# Side-chain swaps in a minibinder for a DUF3224 protein

The target is a bacterial DUF3224 domain-containing protein.

Target sequence: MSQQHVAGPFDVTVTPQGQPEVRDGVTTGRMAIDKRYHGELEGTGVGEMLSAMTTTEGSAGYVAIERVSGTLQGKRGSFVVQHSGTMARGAQALSITVVPDSGTGELAGIAGTMHIRIEERKHFYEFDFILPQA

Starting binder, the first template: DEESDADLTDEEVEELKKEYKRLMKELKKRAKDNPEIADLVEKYGFGLMVYRFEGDLTDVRTFIRLAKKFQ

Co-folded model of the target and the binder:
């Protein structure tokens, strides 16, 4: 199966959930993710984020689980992605991958990776995926 | 909702980031003596991380608006 690629804009709001906890200079928190995907991936992303910040400027990390529901190139279903992001004194790395076997409906068997690109204050997703049944 | 990131220029975004950092540093010094300031600093402390990874400035803008009450 060949890898396919889609890209488009999305809207996002990330909202603090409860009060963060500070211990020994390290802060941990919980946040809600609400996204609307547009384009060839059309739908919603709903998730939860766990984050940490340290006393070192530019150092932080987060993980998240986000359920994406809607249509992908006209195929209806859902899948889950997991996020892992780190900043190490300003150096950023972000991984967003489909949780194995999380696809439902016409998206069953989906695997892939997503990237986020910010261009002139606009948020764009780039999603590389394989659908075995396509 | 009430304000959109799409209405901001690159220069305005950079000014928001600078103001957020300035107010955060200032209020962190006062947090020990004011529980209301401590709660604010803690609640919105992830603003730049969220912007950097997801592109959302909502927490940055909310913090700035609320923090100005303590100037």

Every structure here is predicted, and every verdict on binding is computed from those structures rather than measured.

1. What does D5Q+M49D do to the template? It is predicted to diminish binding sharply. Met49, in the binder's second helix, had rested against the target's Ser51, Ala60, Tyr62 and Met87, while Asp5, in a loop, hydrogen-bonded through its backbone to target Arg121. The variant cannot be placed reliably. Burying a charge on that largely nonpolar patch is a likely cost, though the two swaps cannot be separated.

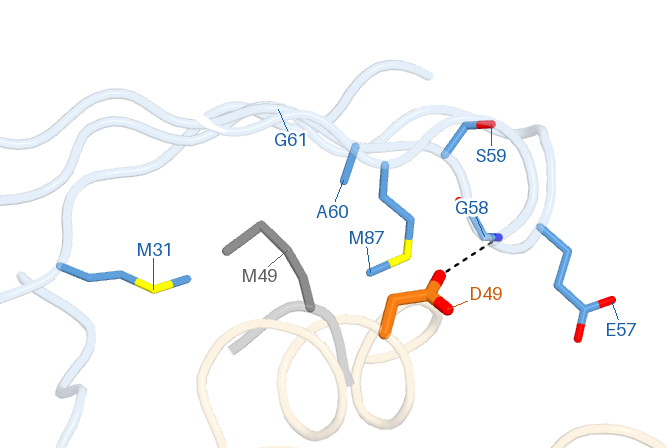
M49D near target Met31, Ala60 and Met87, with the old side chain gray, the new one orange and target residues blue. These views use one predicted model apiece and draw its polar contacts as dashes; the text goes by what most predictions agree on, which may be fewer bonds.

2. How does E42W+M49S compare? It is a poorer predicted binder. Glu42, also in helix 2, had hydrogen-bonded to target Gln19 and touched Val22, and the model now finds no convincing placement. Tryptophan cannot accept that bond as glutamate might, and serine, like aspartate, is probably too short and polar to replace the binder's Met49.

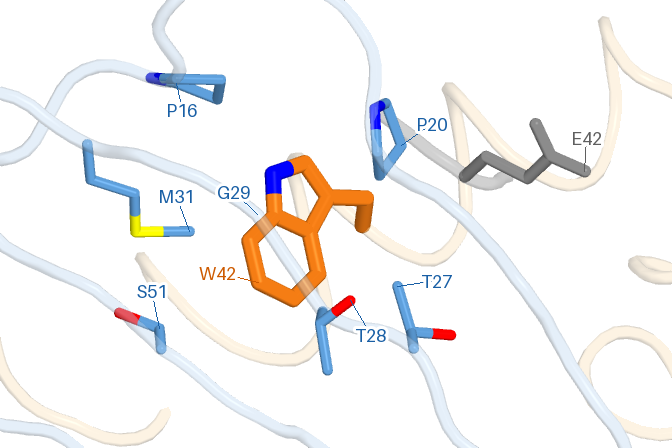
E42W with target Pro16, Pro20, Thr27 and Met31.

3. What follows from Y44S+F53Y+D59N? The modelled interaction gets much weaker, leaving the binder's position uncertain. Tyr44 in helix 2 and Asp59 in helix 3 had both touched target Pro16. The binder's Phe53, in helix 2, lay among target Tyr62, Gly85, Thr86, Met87, Gln92 and Leu94. An added hydroxyl may fit poorly there, but losing the ring at position 44 could matter too.

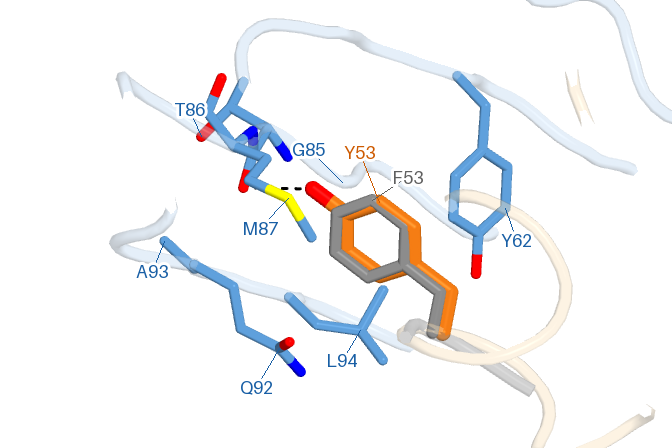
F53Y with target Tyr62, Met87, Gln92 and Leu94.

4. What is the effect of D39K+E54L? It is predicted to boost binding, and this variant becomes the template. In helix 2, Lys39 keeps the backbone hydrogen bond to target Gln19 and now also leans against it. Glu54 had formed a salt bridge with target Lys35 and hydrogen bonds with Tyr62 and His83. Leucine gives these up for light contact with a mostly hydrophobic pocket that includes target Phe10, Val12, Val14, Met49 and Ile116. Perhaps those bonds never repaid the cost of stripping water from a carboxylate, although Lys39 may share the credit. The binder's Asp10 also gains contact with target Glu120.

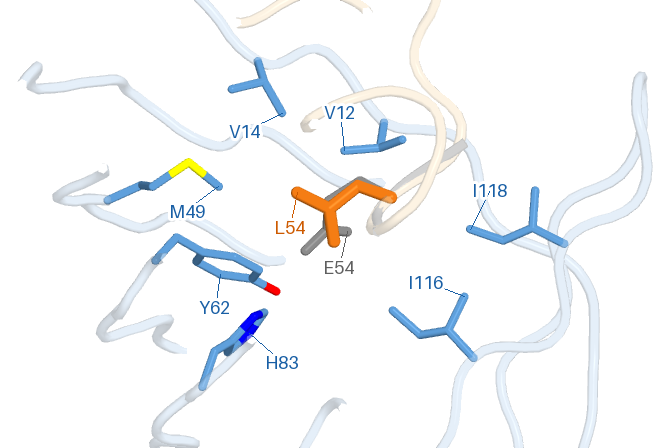
E54L with target Val12, Val14, Met49, Tyr62 and Ile116.

5. How does F46A+D56N fare? It is expected to hurt badly, and no dependable complex emerges. The binder's Phe46, in helix 2, had covered target Pro20, Thr27 through Gly29, Met31 and Ser51 through Met53, a surface that alanine's methyl group could hardly fill. Loop residue Asp56 had touched target Val12 and Thr13 and bonded to the Val14 backbone. Asparagine preserves its shape, so the missing ring is the likelier cause.

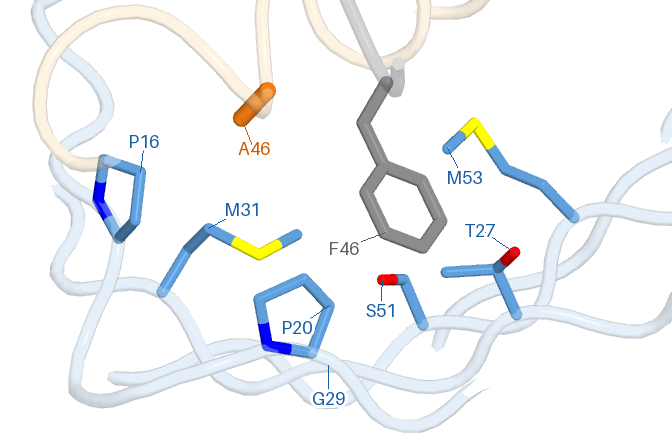
F46A with target Pro20, Thr27, Gly29, Met31 and Met53.

6. What happens with D10E+F53V+L54I? The result is a far poorer predicted binder, with no trustworthy docking arrangement. Asp10, in helix 1, had touched target Glu120. Valine has much less surface than Phe53 to offer target Tyr62 and Met87, and isoleucine branches closer to the backbone than Leu54 does. Side chains branched this way also favor helices less, so both fit and helix stability may suffer.

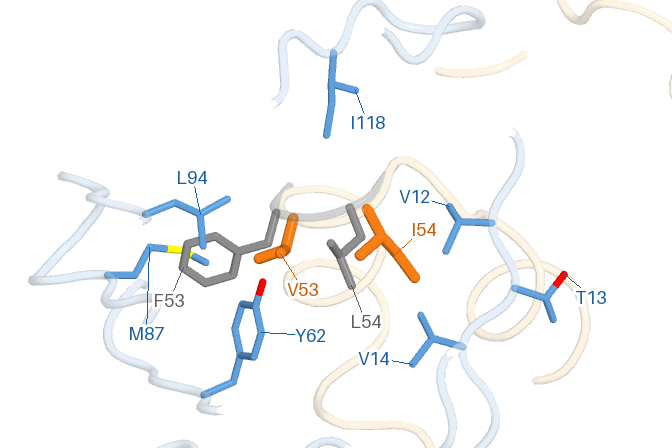
F53V and L54I near target Val14, Tyr62, Met87 and Leu94, with the variant laid onto the earlier design's pose.

7. Does K43G+F46Q change the prediction? Modelled binding weakens greatly. In helix 2, Lys43 had rested on target Pro16, whereas glycine only grazes Gln19 and Pro20. Gln46 hydrogen-bonds to target Ser51 and still meets Met31 and Met53, but abandons the rest of the phenylalanine's footprint. The binder's Glu42 and Tyr44 also lose their hold on target Gln19 and Pro16, respectively. The new bond and some added packing by binder residues 49 and 54 apparently cannot cover these losses.

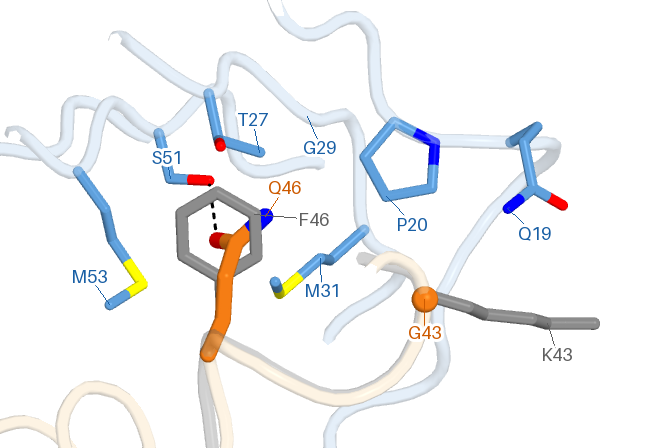
F46Q and K43G with target Gln19, Pro20, Met31, Ser51 and Met53.

8. Where does L8R+L54T leave the design? Predicted binding falls steeply, and the model cannot settle on a pose. Leu8, in the binder's opening loop, had made a backbone hydrogen bond to target Arg121, so arginine could bring like charges together. Threonine at position 54 offers less hydrocarbon and a hydroxyl to the hydrophobic pocket. Either swap could be responsible.

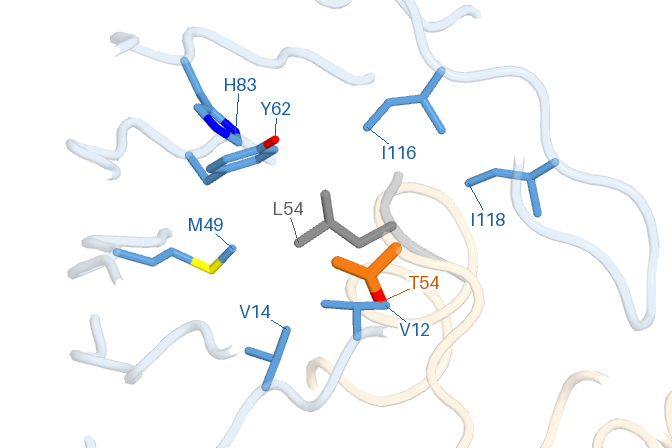
L54T near target Val12, Val14, Met49 and Ile116, with the variant superimposed on the earlier design's pose.

9. And L8F+L54A, at the same positions? This pair is also expected to hurt greatly, with the binding geometry unresolved. Alanine suits a helix and is nonpolar, but would leave space where Leu54 approached target Val12, Val14 and Ile116. Leucine's light contacts may therefore matter, although Phe8 could instead be disturbing the binder's loop beside target Arg121.

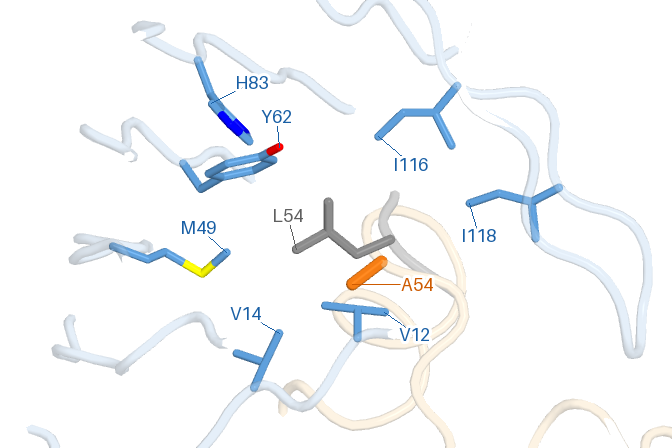
L54A near target Val12, Val14, Tyr62 and Ile116, with the variant overlaid on the earlier design's pose.

10. What comes of Y51N+G55T? The computed interaction becomes much weaker and has no well-defined arrangement. Tyr51, in helix 2, had hydrogen-bonded to target Glu120, including its backbone, and asparagine probably cannot reach as far. Gly55, just past the helix, had bonded through its backbone to target His123. Threonine may resist a turn that glycine adopts easily.

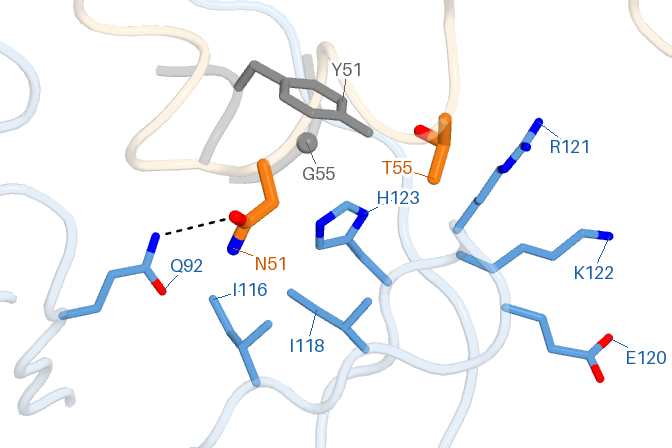
Y51N and G55T with target Glu120, Arg121 and His123.

11. How does the model treat K43R+Y51F? Conservative as both swaps are, they are predicted to diminish binding severely. Arg43 touches target Pro16 as lysine did, but Phe51 lacks the hydroxyl for bonding to target Glu120 and makes no lasting contact. The binder's Lys39 and Glu42 also let go of target Gln19. Either set of lost bonds could explain the drop.

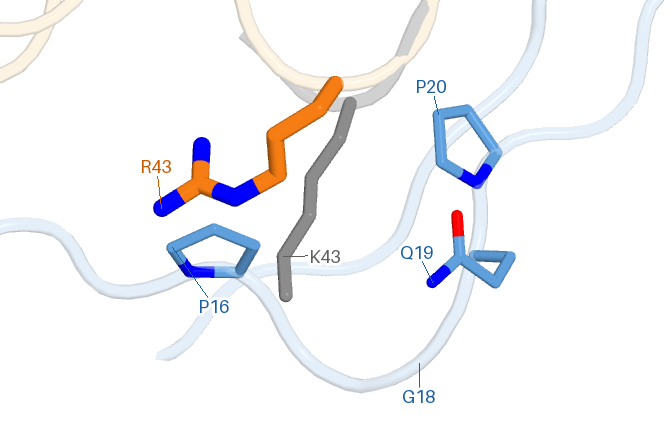
K43R with target Pro16, Gly18, Gln19 and Pro20.

12. What about T58S+D59V, in helix 3? This variant is a better predicted binder and takes over as the template. Thr58 had touched target Thr13, while Ser58 hydrogen-bonds to the backbone of target Val14. Val59 keeps aspartate's contact with target Pro16, and its nonpolar side chain plausibly suits the proline ring better. Together the swaps seem to outweigh the lost contact between binder Asp10 and target Glu120.

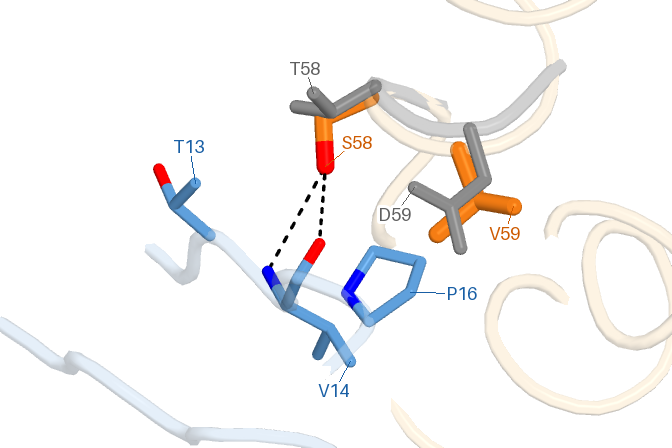
D59V and T58S with target Thr13, Val14 and Pro16.

13. What does F53I+L54V bring? Modelled binding gets far weaker. Ile53 retains target Tyr62 but loses the ring's contacts with Gly85, Thr86 and Met87. Val54 presses on target Val12 and makes a backbone hydrogen bond to His123, in place of leucine's light but widespread contacts. Hydrophobicity alone seems insufficient for this pair of positions, where reach and shape probably count too.

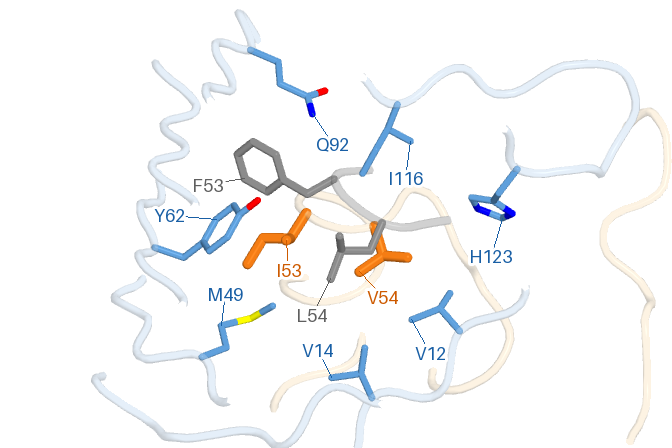
F53I and L54V with target Val12, Tyr62, Gln92 and His123.

14. How does E42K+F46Y perform? It is a much poorer predicted binder. Lys42 touches target Pro20 and Val22 but drops glutamate's hydrogen bond to Gln19. Tyr46 bonds to the target backbone from Thr27 to Gly29, yet loses Pro20 and Ala52. The binder also gives up the Lys39 bond to target Gln19 and the Val59 contact with target Pro16. Accommodating the hydroxyl may shift the binder, though the charge reversal could also be to blame.

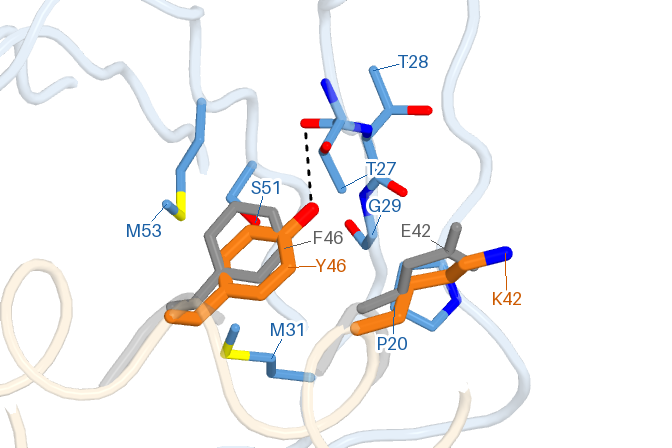
F46Y and E42K with target Pro20, Thr27, Thr28, Gly29 and Met31.

15. What is the outcome of L8K+Y44R? Predicted binding drops a long way. Arg44 still touches target Pro16, but Lys8 loses leucine's backbone bond to target Arg121. The salt bridge to that arginine passes from the binder's Asp10 to its Glu12, and binder Lys39 and Glu42 lose their bonds to target Gln19. Both leucine and tyrosine may help hold the binder in position.

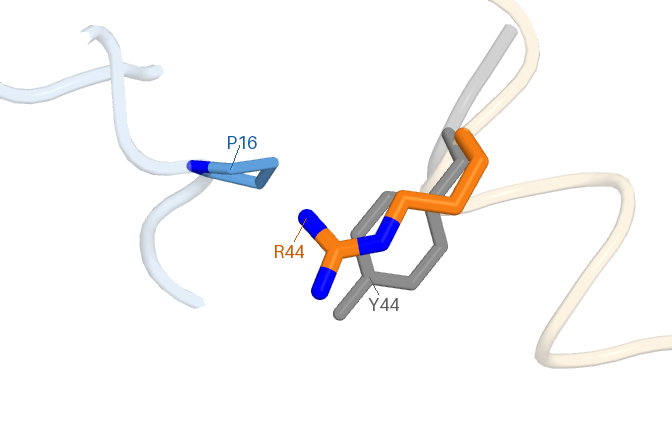
Y44R with target Pro16.

16. Does S4P+A38K+D56T make a difference? It is expected to help, and the template now carries these swaps. Neither position 4, in the opening loop, nor position 38, in helix 2, steadily touches the target before or after. Thr56 hydrogen-bonds to the backbone of target Val12, where aspartate used Val14, and lies against both valines. The binder's Leu54 gains packing on target Met49, and its Ser58 on target Thr13. Threonine's mix of hydroxyl and methyl plausibly suits this strand, but indirect effects of the other swaps remain possible.

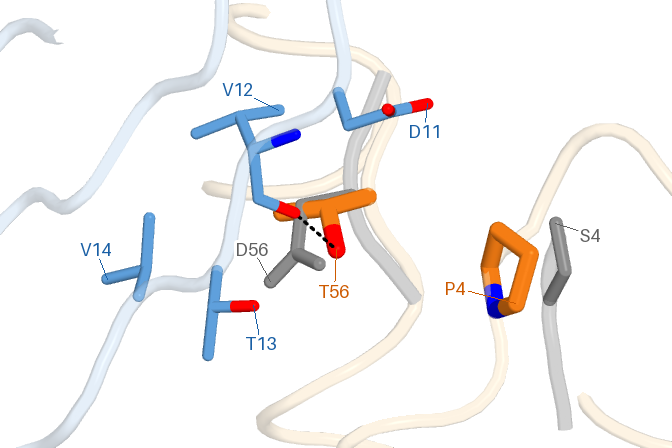
D56T and S4P with target Asp11, Val12, Thr13 and Val14.

17. What results from K43F+V50F? The modelled interaction weakens greatly. Phe43 adds target Gly18 and Gln19 to lysine's contact with Pro16. In helix 2, Phe50 adds target Met49 to valine's contacts with Val14 and Met31. Meanwhile the binder's Leu54 moves from target Met49 to Val12, and its Tyr51 bonds to target Arg121. Crowding is possible, but the contacts do not clearly explain the loss.

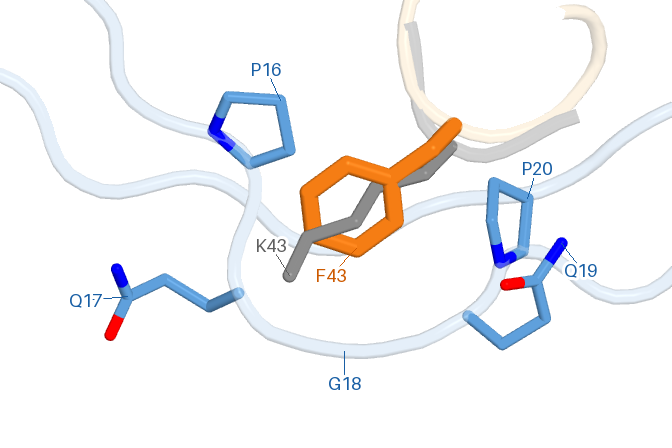
K43F with target Pro16, Gly18, Gln19 and Pro20.

The best design overall is variant 16, which carries S4P+A38K+D39K+E54L+D56T+T58S+D59V. It is a far better predicted binder than the start, and its interface is modelled with confidence.

Final sequence: DEEPDADLTDEEVEELKKEYKRLMKELKKRAKDNPEIKKLVEKYGFGLMVYRFLGTLSVVRTFIRLAKKFQ

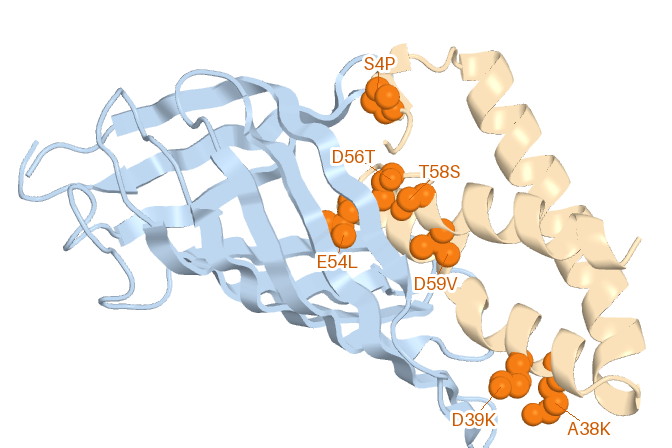
The whole final complex, with the target pale blue, the binder pale orange and side chains that differ from the start as orange spheres.

For this target, the predictions favor a hydrophobic face on binder helix 2 laid against the target's strands. Phe46 spreads over target Gly29, Met31 and Met53, and Phe53 over target Tyr62 and Met87, both supplying broad rings without a hydroxyl. Binder Met49 provides a long nonpolar chain by target Ser51 and Ala60, Val50 a compact one by target Val14 and Met31, and Leu54 an uncharged one by target Ile33 and Met49.

Around this core, the models favor small hydroxyl-bearing residues at binder positions 56 and 58 to bond with the backbone of target Val12 and Val14. Binder Lys43, Tyr44 and Val59 meet target Pro16, while Lys39 and Glu42 hydrogen-bond to target Gln19. Binder Leu8, Tyr51 and Gly55 also appear worth keeping.

The predictions argue against short polar residues at binder position 49, smaller or more polar replacements at 46 and 53, and charged, small or beta-branched residues at 54. Adding rings at both 43 and 50 is disfavored too, despite the extra contacts. Since every variant combined swaps, each single-position preference remains an inference.